# Reshaping an antibody interface against a Pelagicoccus protein

The target is an MSMEG_0570 family nitrogen starvation response protein from Pelagicoccus, and the binder is an antibody Fv.

Target sequence: MVTERFNAFTVELPDESIRSCYSPTSIARQYFKSGEVITVEEFVSKSRSALNEASSQVEEVFGYVCSGAAASIANIECWCSALEPRAKLKIVQI

Starting Fv: VH: QVQLQESGPGLVKPSQTLSLTCSFSGFSRPVSELEFGWIRQPSGKGLEWLAYIDGDGDTYYNPSLKSRLTISKDTSKNQVSLKITSVTAADTAVYFCARRMWGYFKYWGQGTLVTVSS VL: DIQMTQSTSSLSASVGDRVTITCRASQRIKERLAWYQQKPGKAVKLLIYYGDSLQSGVPSRFSGSGSGTDYTLTISSLQQEDFATYFCQQGYSKSITFGQGTKLEIK

Predicted structure:
């Protein structure tokens, strides 16, 4: 059994900072690949889709709404709001 | 205010080992997590990639020079080093160190001239 | 190794001109292409990465384009400070290669 304490994925921004993106499930692995460099707007779009799906998985299995997934979307949107939509970032680990 | 500075011997005799050091400052992450490379340029000529070392410490070398090159990081000193063995006049060049990111060289040092002459 | 060819070794141009510099890869490199500017006595400067992304602090008159094997750097209105040598570099493979450079000179 492989136990993951976080289903988080990490990104490297153009200023070289590293951000950790919380996810309650591993579904984001279907949206991103480690080492992938994509635009900010694609990252935000895929993150919304992934984290909304992760939230639905939690609700389906455990019967409660995952506030962590919603908070993660908000955090991603916050950091990315200062970036140009066509700027690049790298998926470091997923 | 990222800064990279090369340090080298200036003059090296043929057949000796050339040793270069690059010192870093101004990075927000530990040097151990970062990628660095070395590029050289003979007078009046183009850029030739020599080596890079990645965040995991894995090393990559220009295939035509691989047998003579060693790149390493010293994380306690915030330095990356390059050694070139058995130098000849063909190794006379300006040597640059650079911060590698996403397959490209984002920040470069000013370069240091090394002359191989008897 | 992926060979990077800059077919023009030098160009002459005047301030205000639109200039294009070309670079061809020996195989497709999926836009993993950078452009650098070099002036004598100065550190080499990254201009463009991933084919068309402008590095922070680089003037907007610089742009990159291309796909597959053929890439261009464009300077939309040449300035006095833009006279320099320009190199392309592929970042697709772990064996890094540069073009031979294109020197942009005042006419």

The target site comprises strand residues Glu12, Leu13, Glu16, Ile18, Val37, Lys88, Leu89 and Lys90, and loop residues Pro14, Asp15 and Arg86. VH meets the acidic side around Glu12 and Glu16, while VL faces Val37 and Lys88. Calculation, not experiment, supplies every structure and every effect on binding described here.

Antibody residues are labelled VH or VL and numbered sequentially along each chain. Each design is built on the incumbent, the best design so far, and compared with it.

## 1. VH Phe27Gly/Lys106Leu

The design under evaluation carries VH Phe27Gly/Lys106Leu, and it is predicted to bind far more loosely than the starting Fv. VH Lys106 forms a salt bridge with target Glu16 and a hydrogen bond to the Pro14 backbone, neither of which a leucine side chain can supply. VH Phe27 only grazes target Glu16, though glycine might loosen CDR-H1. No reliable bound structure emerges, and either substitution could be responsible.

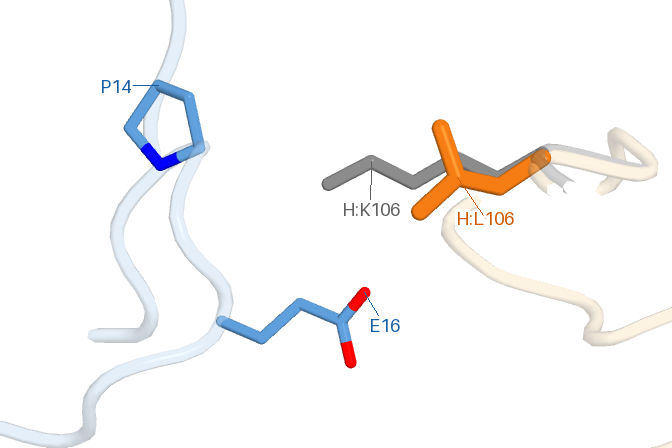
VH Lys106Leu is overlaid on the earlier pose, with the old side chain gray, the new one orange, and target Pro14 and Glu16 blue. These views use one predicted model apiece and draw its polar contacts as dashes; the discussion ignores those that don't recur across predictions.

## 2. VH Met101Phe/VL Leu33Val

For VH Met101Phe/VL Leu33Val, the predicted outcome is a gain of affinity. VH Phe101 rests against target Glu12, Pro14 and Glu16, just as methionine does, and a rigid ring may cover that surface better than a flexible chain. VL position 33 has no lasting target contact before or after, but an indirect contribution remains possible. Both substitutions are carried forward.

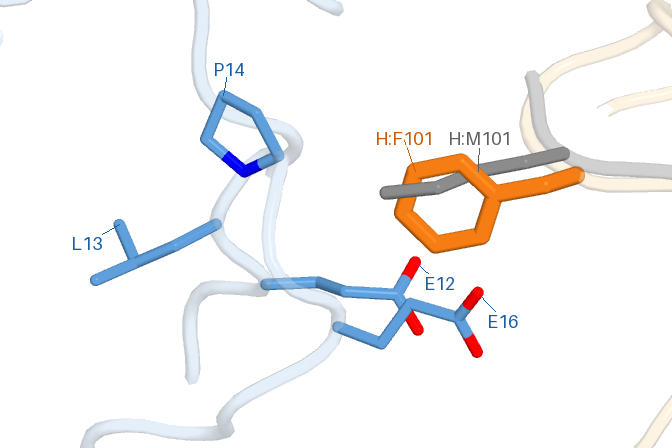
VH Met101Phe is shown with target Glu12, Leu13, Pro14 and Glu16.

## 3. VH Arg99Ser/Trp102Asp

Computed against the incumbent, VH Arg99Ser/Trp102Asp is strongly negative for binding. VH Arg99 pairs with target Glu16. VH Trp102 hydrogen-bonds to target Glu12 and lies across Glu12 to Pro14 and Lys88 to Lys90. The variant cannot be placed with confidence, plausibly because it gives up that broad packing and turns CDR-H3 more negative beside the target's glutamates.

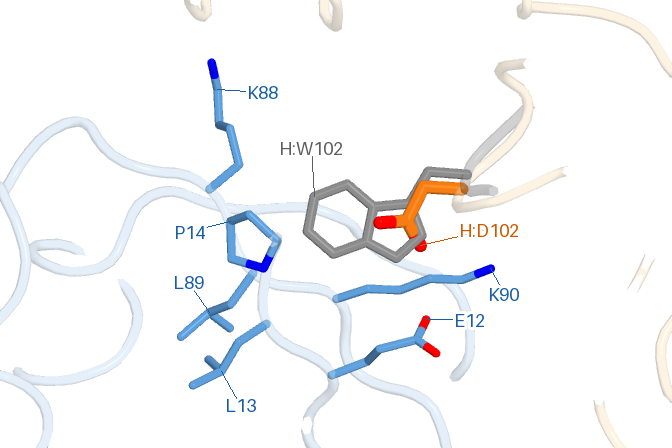
VH Trp102Asp is overlaid on the earlier pose, among target Glu12 to Pro14 and Lys88 to Lys90.

## 4. VH Arg29Lys/Phe101Tyr

Carrying VH Arg29Lys/Phe101Tyr, the modelled complex appears far less stable than the incumbent's. VH Arg29 forms a salt bridge with target Glu12, hydrogen-bonds to the Glu16 backbone and leans on Ile18. Lysine keeps the charge but lacks the flat guanidinium group, while tyrosine adds a hydroxyl to the packed ring at VH 101. Both changes look conservative, and without a dependable structure their effects remain unexplained.

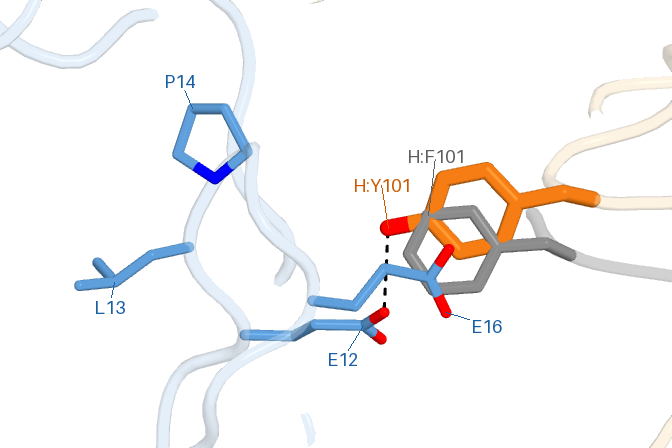
VH Phe101Tyr appears beside target Glu12, Leu13, Pro14 and Glu16.

## 5. VH Phe101Tyr/VL Tyr49Leu

If VH Phe101Tyr/VL Tyr49Leu were made, binding would be expected to suffer severely. VL Tyr49, a framework residue, only brushes target Pro14 in the incumbent, and the variant's contacts are uncertain. Tyrosine at VH 101 recurs from design 4, suggesting that its hydroxyl is poorly accommodated, although neither design tests it alone.

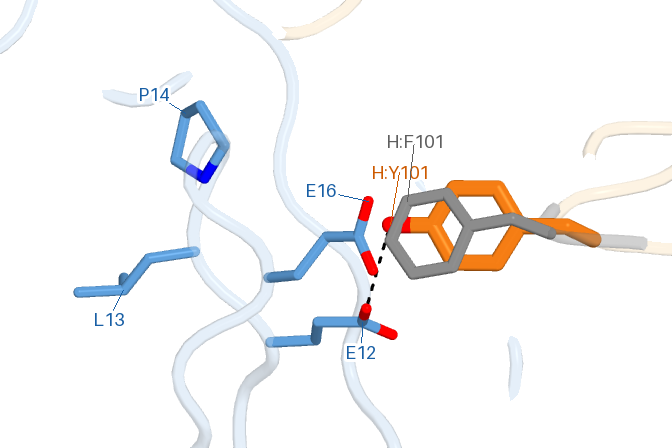
Target Glu12, Leu13, Pro14 and Glu16 are drawn with VH Phe101Tyr.

## 6. VL Lys30Asp/Gly51Asp

With VL Lys30Asp/Gly51Asp, predicted binding comes out stronger than for the incumbent. Neither position, in CDR-L1 and CDR-L2 respectively, steadily touches the target before or after, so contacts do not explain the gain. One possibility is that a more negative VL better complements target Arg86 and Lys88 at a distance. The pair joins the incumbent.

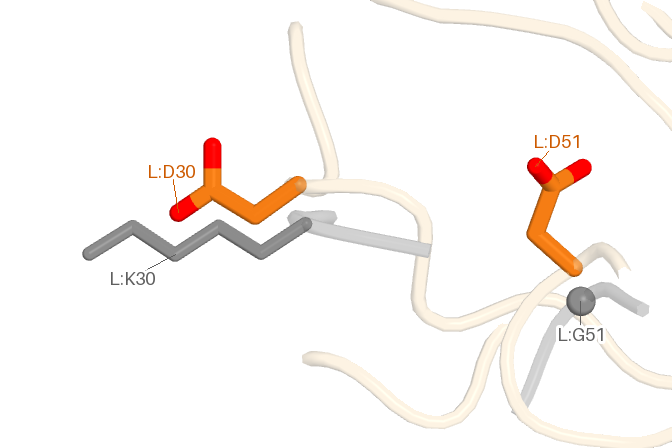
VL Lys30Asp/Gly51Asp is shown with no target residue close enough to draw.

## 7. VH Arg29Leu/VL Tyr50Leu

Here VH Arg29Leu/VL Tyr50Leu is evaluated, and the result is a much looser predicted binder than the incumbent. Leucine cannot replace the salt bridge from VH Arg29 to target Glu12, and it offers less surface than VL Tyr50 does against target Val37. Either loss could matter, but the variant has no trustworthy bound geometry to inspect.

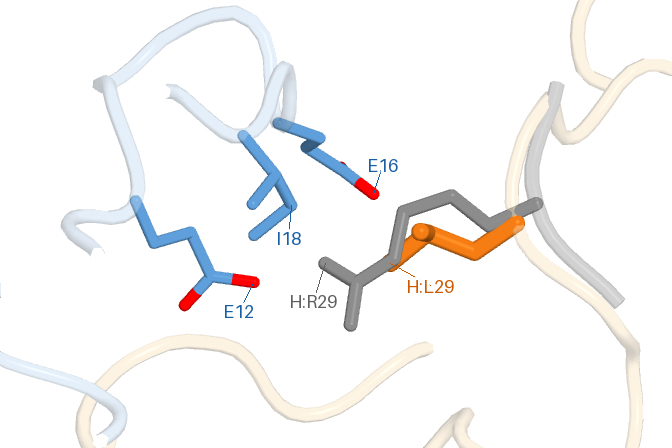
VH Arg29Leu is superimposed on the earlier pose near target Glu12, Glu16 and Ile18.

## 8. VH Trp102Tyr/VL Ser53Phe

The prediction for VH Trp102Tyr/VL Ser53Phe is a large loss of affinity. VH Trp102 now also reaches target Val37, and the smaller tyrosine may be unable to span this patch while bonding to target Glu12. Phenylalanine removes the hydroxyl through which VL Ser53 can bond to target Lys88. These remain inferences, since the variant's placement is unresolved.

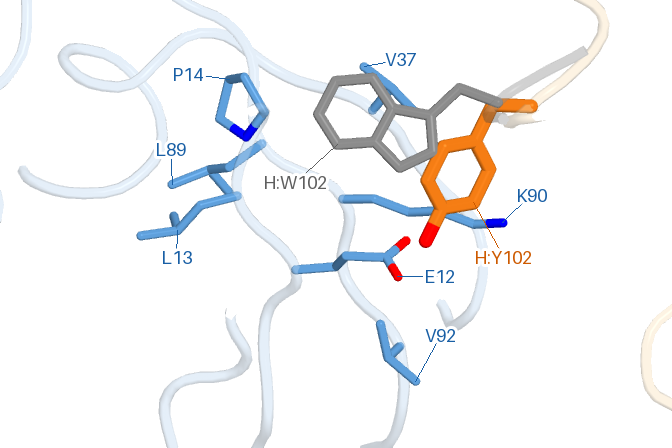
VH Trp102Tyr is overlaid on the earlier pose, with target residues including Glu12, Pro14, Val37 and Lys90.

## 9. VL Gly91Leu

Set against the incumbent, VL Gly91Leu computes as positive for binding. Neither glycine nor leucine at this CDR-L3 position holds a target contact, so the benefit is presumably indirect. Leucine restricts the backbone and fills space, which might steady neighbouring binding loops. As the only substitution, it earns the credit and is carried forward.

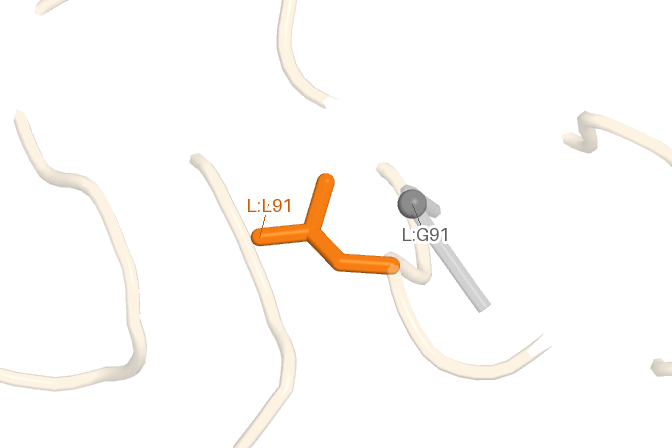
VL Gly91Leu is shown with no target residue within drawing distance.

## 10. VH Thr59Lys

Carrying VH Thr59Lys, the modelled complex appears about as stable as the incumbent's. This CDR-H2 position makes no persistent target contact with either side chain, so the added charge seems to find no partner. The incumbent keeps its threonine.

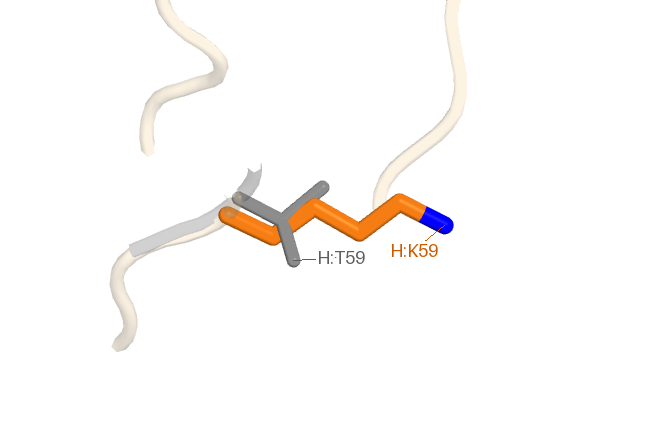
VH Thr59Lys appears with no target residue near enough to include.

## 11. VL Asp52Tyr/Ser53Tyr

Were VL Asp52Tyr/Ser53Tyr introduced, predicted binding would be badly compromised. VL Asp52 forms salt bridges with target Arg86 and Lys88, whereas tyrosine only hydrogen-bonds to Arg86. VL position 53 trades its hydrogen bond with target Lys88 for one to the Arg86 backbone, plus packing along Arg86, Ala87 and Lys88.

Elsewhere, VH Arg29 loses its bond to the target Glu16 backbone, and VL Tyr49 its packing against target Lys88. The new aromatic contacts apparently cannot repay these losses.

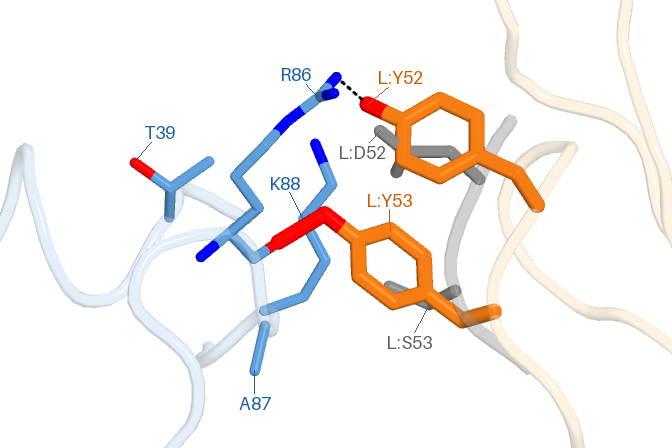
VL Asp52Tyr/Ser53Tyr is shown with target Thr39, Arg86, Ala87 and Lys88.

## 12. VH Arg29Met/VL Ser53Asp

With VH Arg29Met/VL Ser53Asp, computed binding comes out far weaker than for the incumbent. Methionine is long but uncharged, and cannot reproduce the links from VH Arg29 to target Glu12 and the Glu16 backbone. Aspartate could in principle replace VL Ser53's hydrogen bond to target Lys88 with a salt bridge, but no convincing complex emerges to show one.

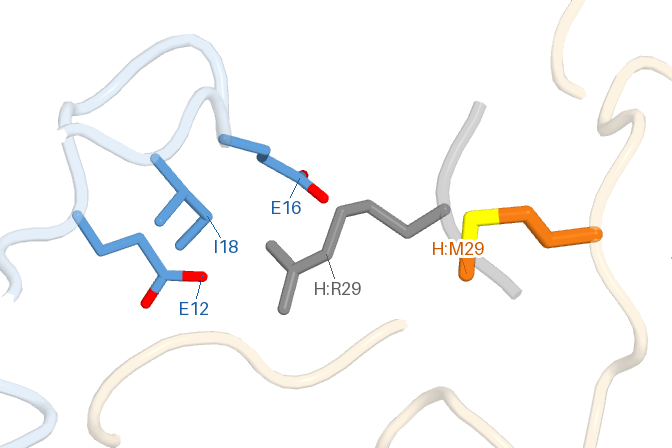
VH Arg29Met is overlaid on the earlier pose beside target Glu12, Glu16 and Ile18.

## 13. VH Tyr107Asp/VL Asp52Ile

This design tests VH Tyr107Asp/VL Asp52Ile, giving a looser predicted binder than the incumbent. VH Tyr107 only skims target Glu16, and aspartate puts a like charge close to it. VL Ile52 lies against target Arg86 but forfeits the salt bridges to Arg86 and Lys88.

Contacts also lapse between VH Arg29 and the target Glu16 backbone, VH Phe101 and target Pro14, and VL Tyr49 and target Lys88. Poorer charge matching on both sides may shift the whole interface.

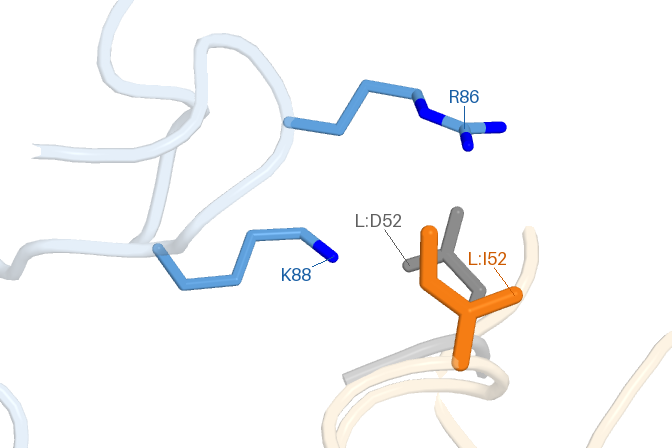
VL Asp52Ile is drawn with target Arg86 and Lys88.

## 14. VH Trp102Lys/VL Asp52Val

For VH Trp102Lys/VL Asp52Val, the predicted outcome is a steep drop in affinity. Lysine at VH 102 might attract target Glu12, but it lacks the broad indole ring and would lie near target Lys88 and Lys90. Valine cannot maintain VL Asp52's salt bridges. The binding mode is uncertain, and both changes may contribute.

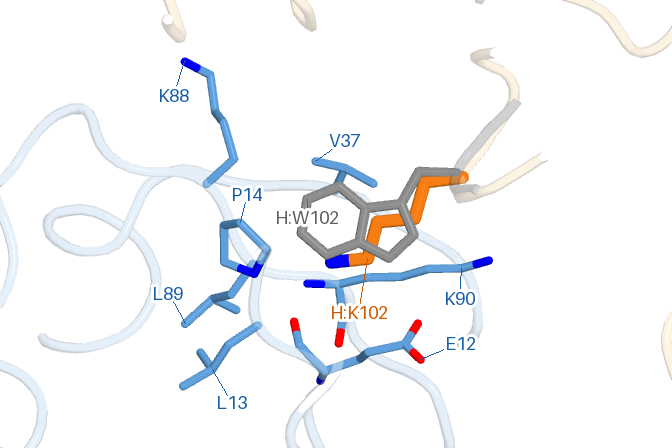
VH Trp102Lys is superimposed on the earlier pose, with target residues including Glu12, Val37, Lys88 and Lys90.

## 15. VL Tyr92Lys

Computed against the incumbent, VL Tyr92Lys is essentially flat for binding. Neither side chain engages the target steadily. Although it neighbours VL Leu91, this position seems indifferent to the exchange of a ring for a charge, and the substitution is not retained.

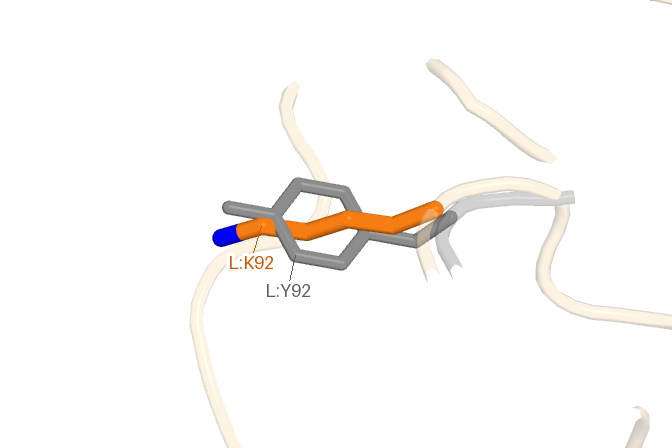
VL Tyr92Lys is shown with the target too distant to draw.

## 16. VH Arg99Ile/Phe101Tyr

Bearing VH Arg99Ile/Phe101Tyr, the complex is predicted to be much less stable than the incumbent's. Isoleucine removes the charge that pairs VH Arg99 with target Glu16, and tyrosine again alters the ring facing target Glu12, Pro14 and Glu16. As in designs 4 and 5, no reliable arrangement results, which adds suspicion of the tyrosine without isolating its effect.

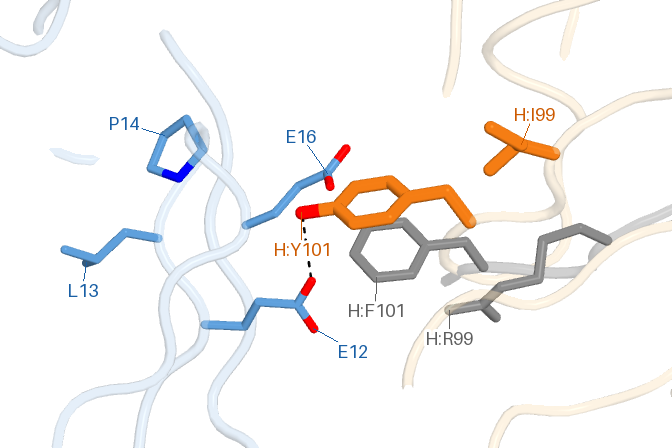
VH Arg99Ile/Phe101Tyr appears with target Glu12, Leu13, Pro14 and Glu16.

## 17. VH Phe101His/Trp102Lys

If VH Phe101His/Trp102Lys were made, binding would be expected to weaken greatly. The incumbent's adjacent CDR-H3 rings both press against target Glu12 and Pro14. A smaller, more polar histidine and a flexible, charged lysine probably cannot preserve that packing, though the new contacts cannot be assigned with confidence.

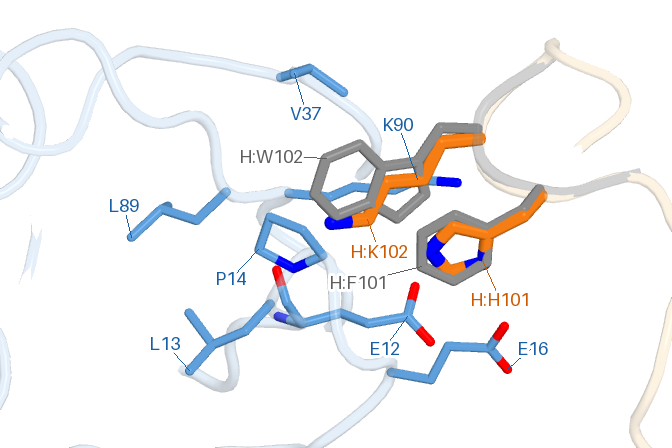
VH Phe101His/Trp102Lys is overlaid on the earlier pose, with target residues including Glu12, Pro14, Glu16 and Lys90.

## The best design and what the target favors

Design 9 is the overall best, combining VH Met101Phe with VL Lys30Asp/Leu33Val/Gly51Asp/Gly91Leu. Its predicted binding is far better than the starting Fv's, and its interface is modelled with confidence.

Final Fv: VH: QVQLQESGPGLVKPSQTLSLTCSFSGFSRPVSELEFGWIRQPSGKGLEWLAYIDGDGDTYYNPSLKSRLTISKDTSKNQVSLKITSVTAADTAVYFCARRFWGYFKYWGQGTLVTVSS VL: DIQMTQSTSSLSASVGDRVTITCRASQRIDERVAWYQQKPGKAVKLLIYYDDSLQSGVPSRFSGSGSGTDYTLTISSLQQEDFATYFCQQLYSKSITFGQGTKLEIK

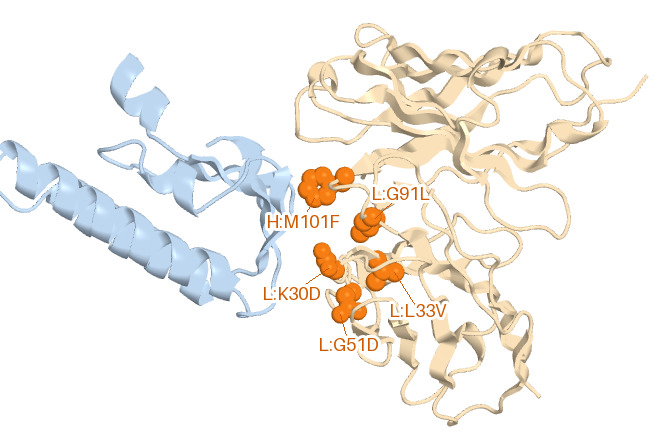
The whole final complex shows the target in pale blue, the binder in pale orange, and side chains that differ from the start as orange spheres.

The predictions favor an aromatic centre flanked by complementary charges. At the centre, VH 102 suits tryptophan, which combines broad packing with a hydrogen bond to target Glu12, and VH 101 suits a nonpolar side chain, phenylalanine in the best design. On the acidic side, VH Arg29 pairs with target Glu12, and VH Arg99 and Lys106 with target Glu16.

On the basic side, VL Glu31 pairs with target Arg86, and VL Asp52 with target Arg86 and Lys88. The small, polar VL Ser53 also bonds to that lysine, while VL Tyr49 and Tyr50 together cover target Pro14, Val37 and Lys88.

The predictions disfavor designs that remove these charge pairs, replace VH Trp102, put tyrosine or histidine at VH 101, or bring an acid near target Glu16, although all of that evidence comes from paired substitutions. They favor keeping the contact chemistry and refining its surroundings, with leucine at VL 91 and the aspartate pair at VL 30 and 51.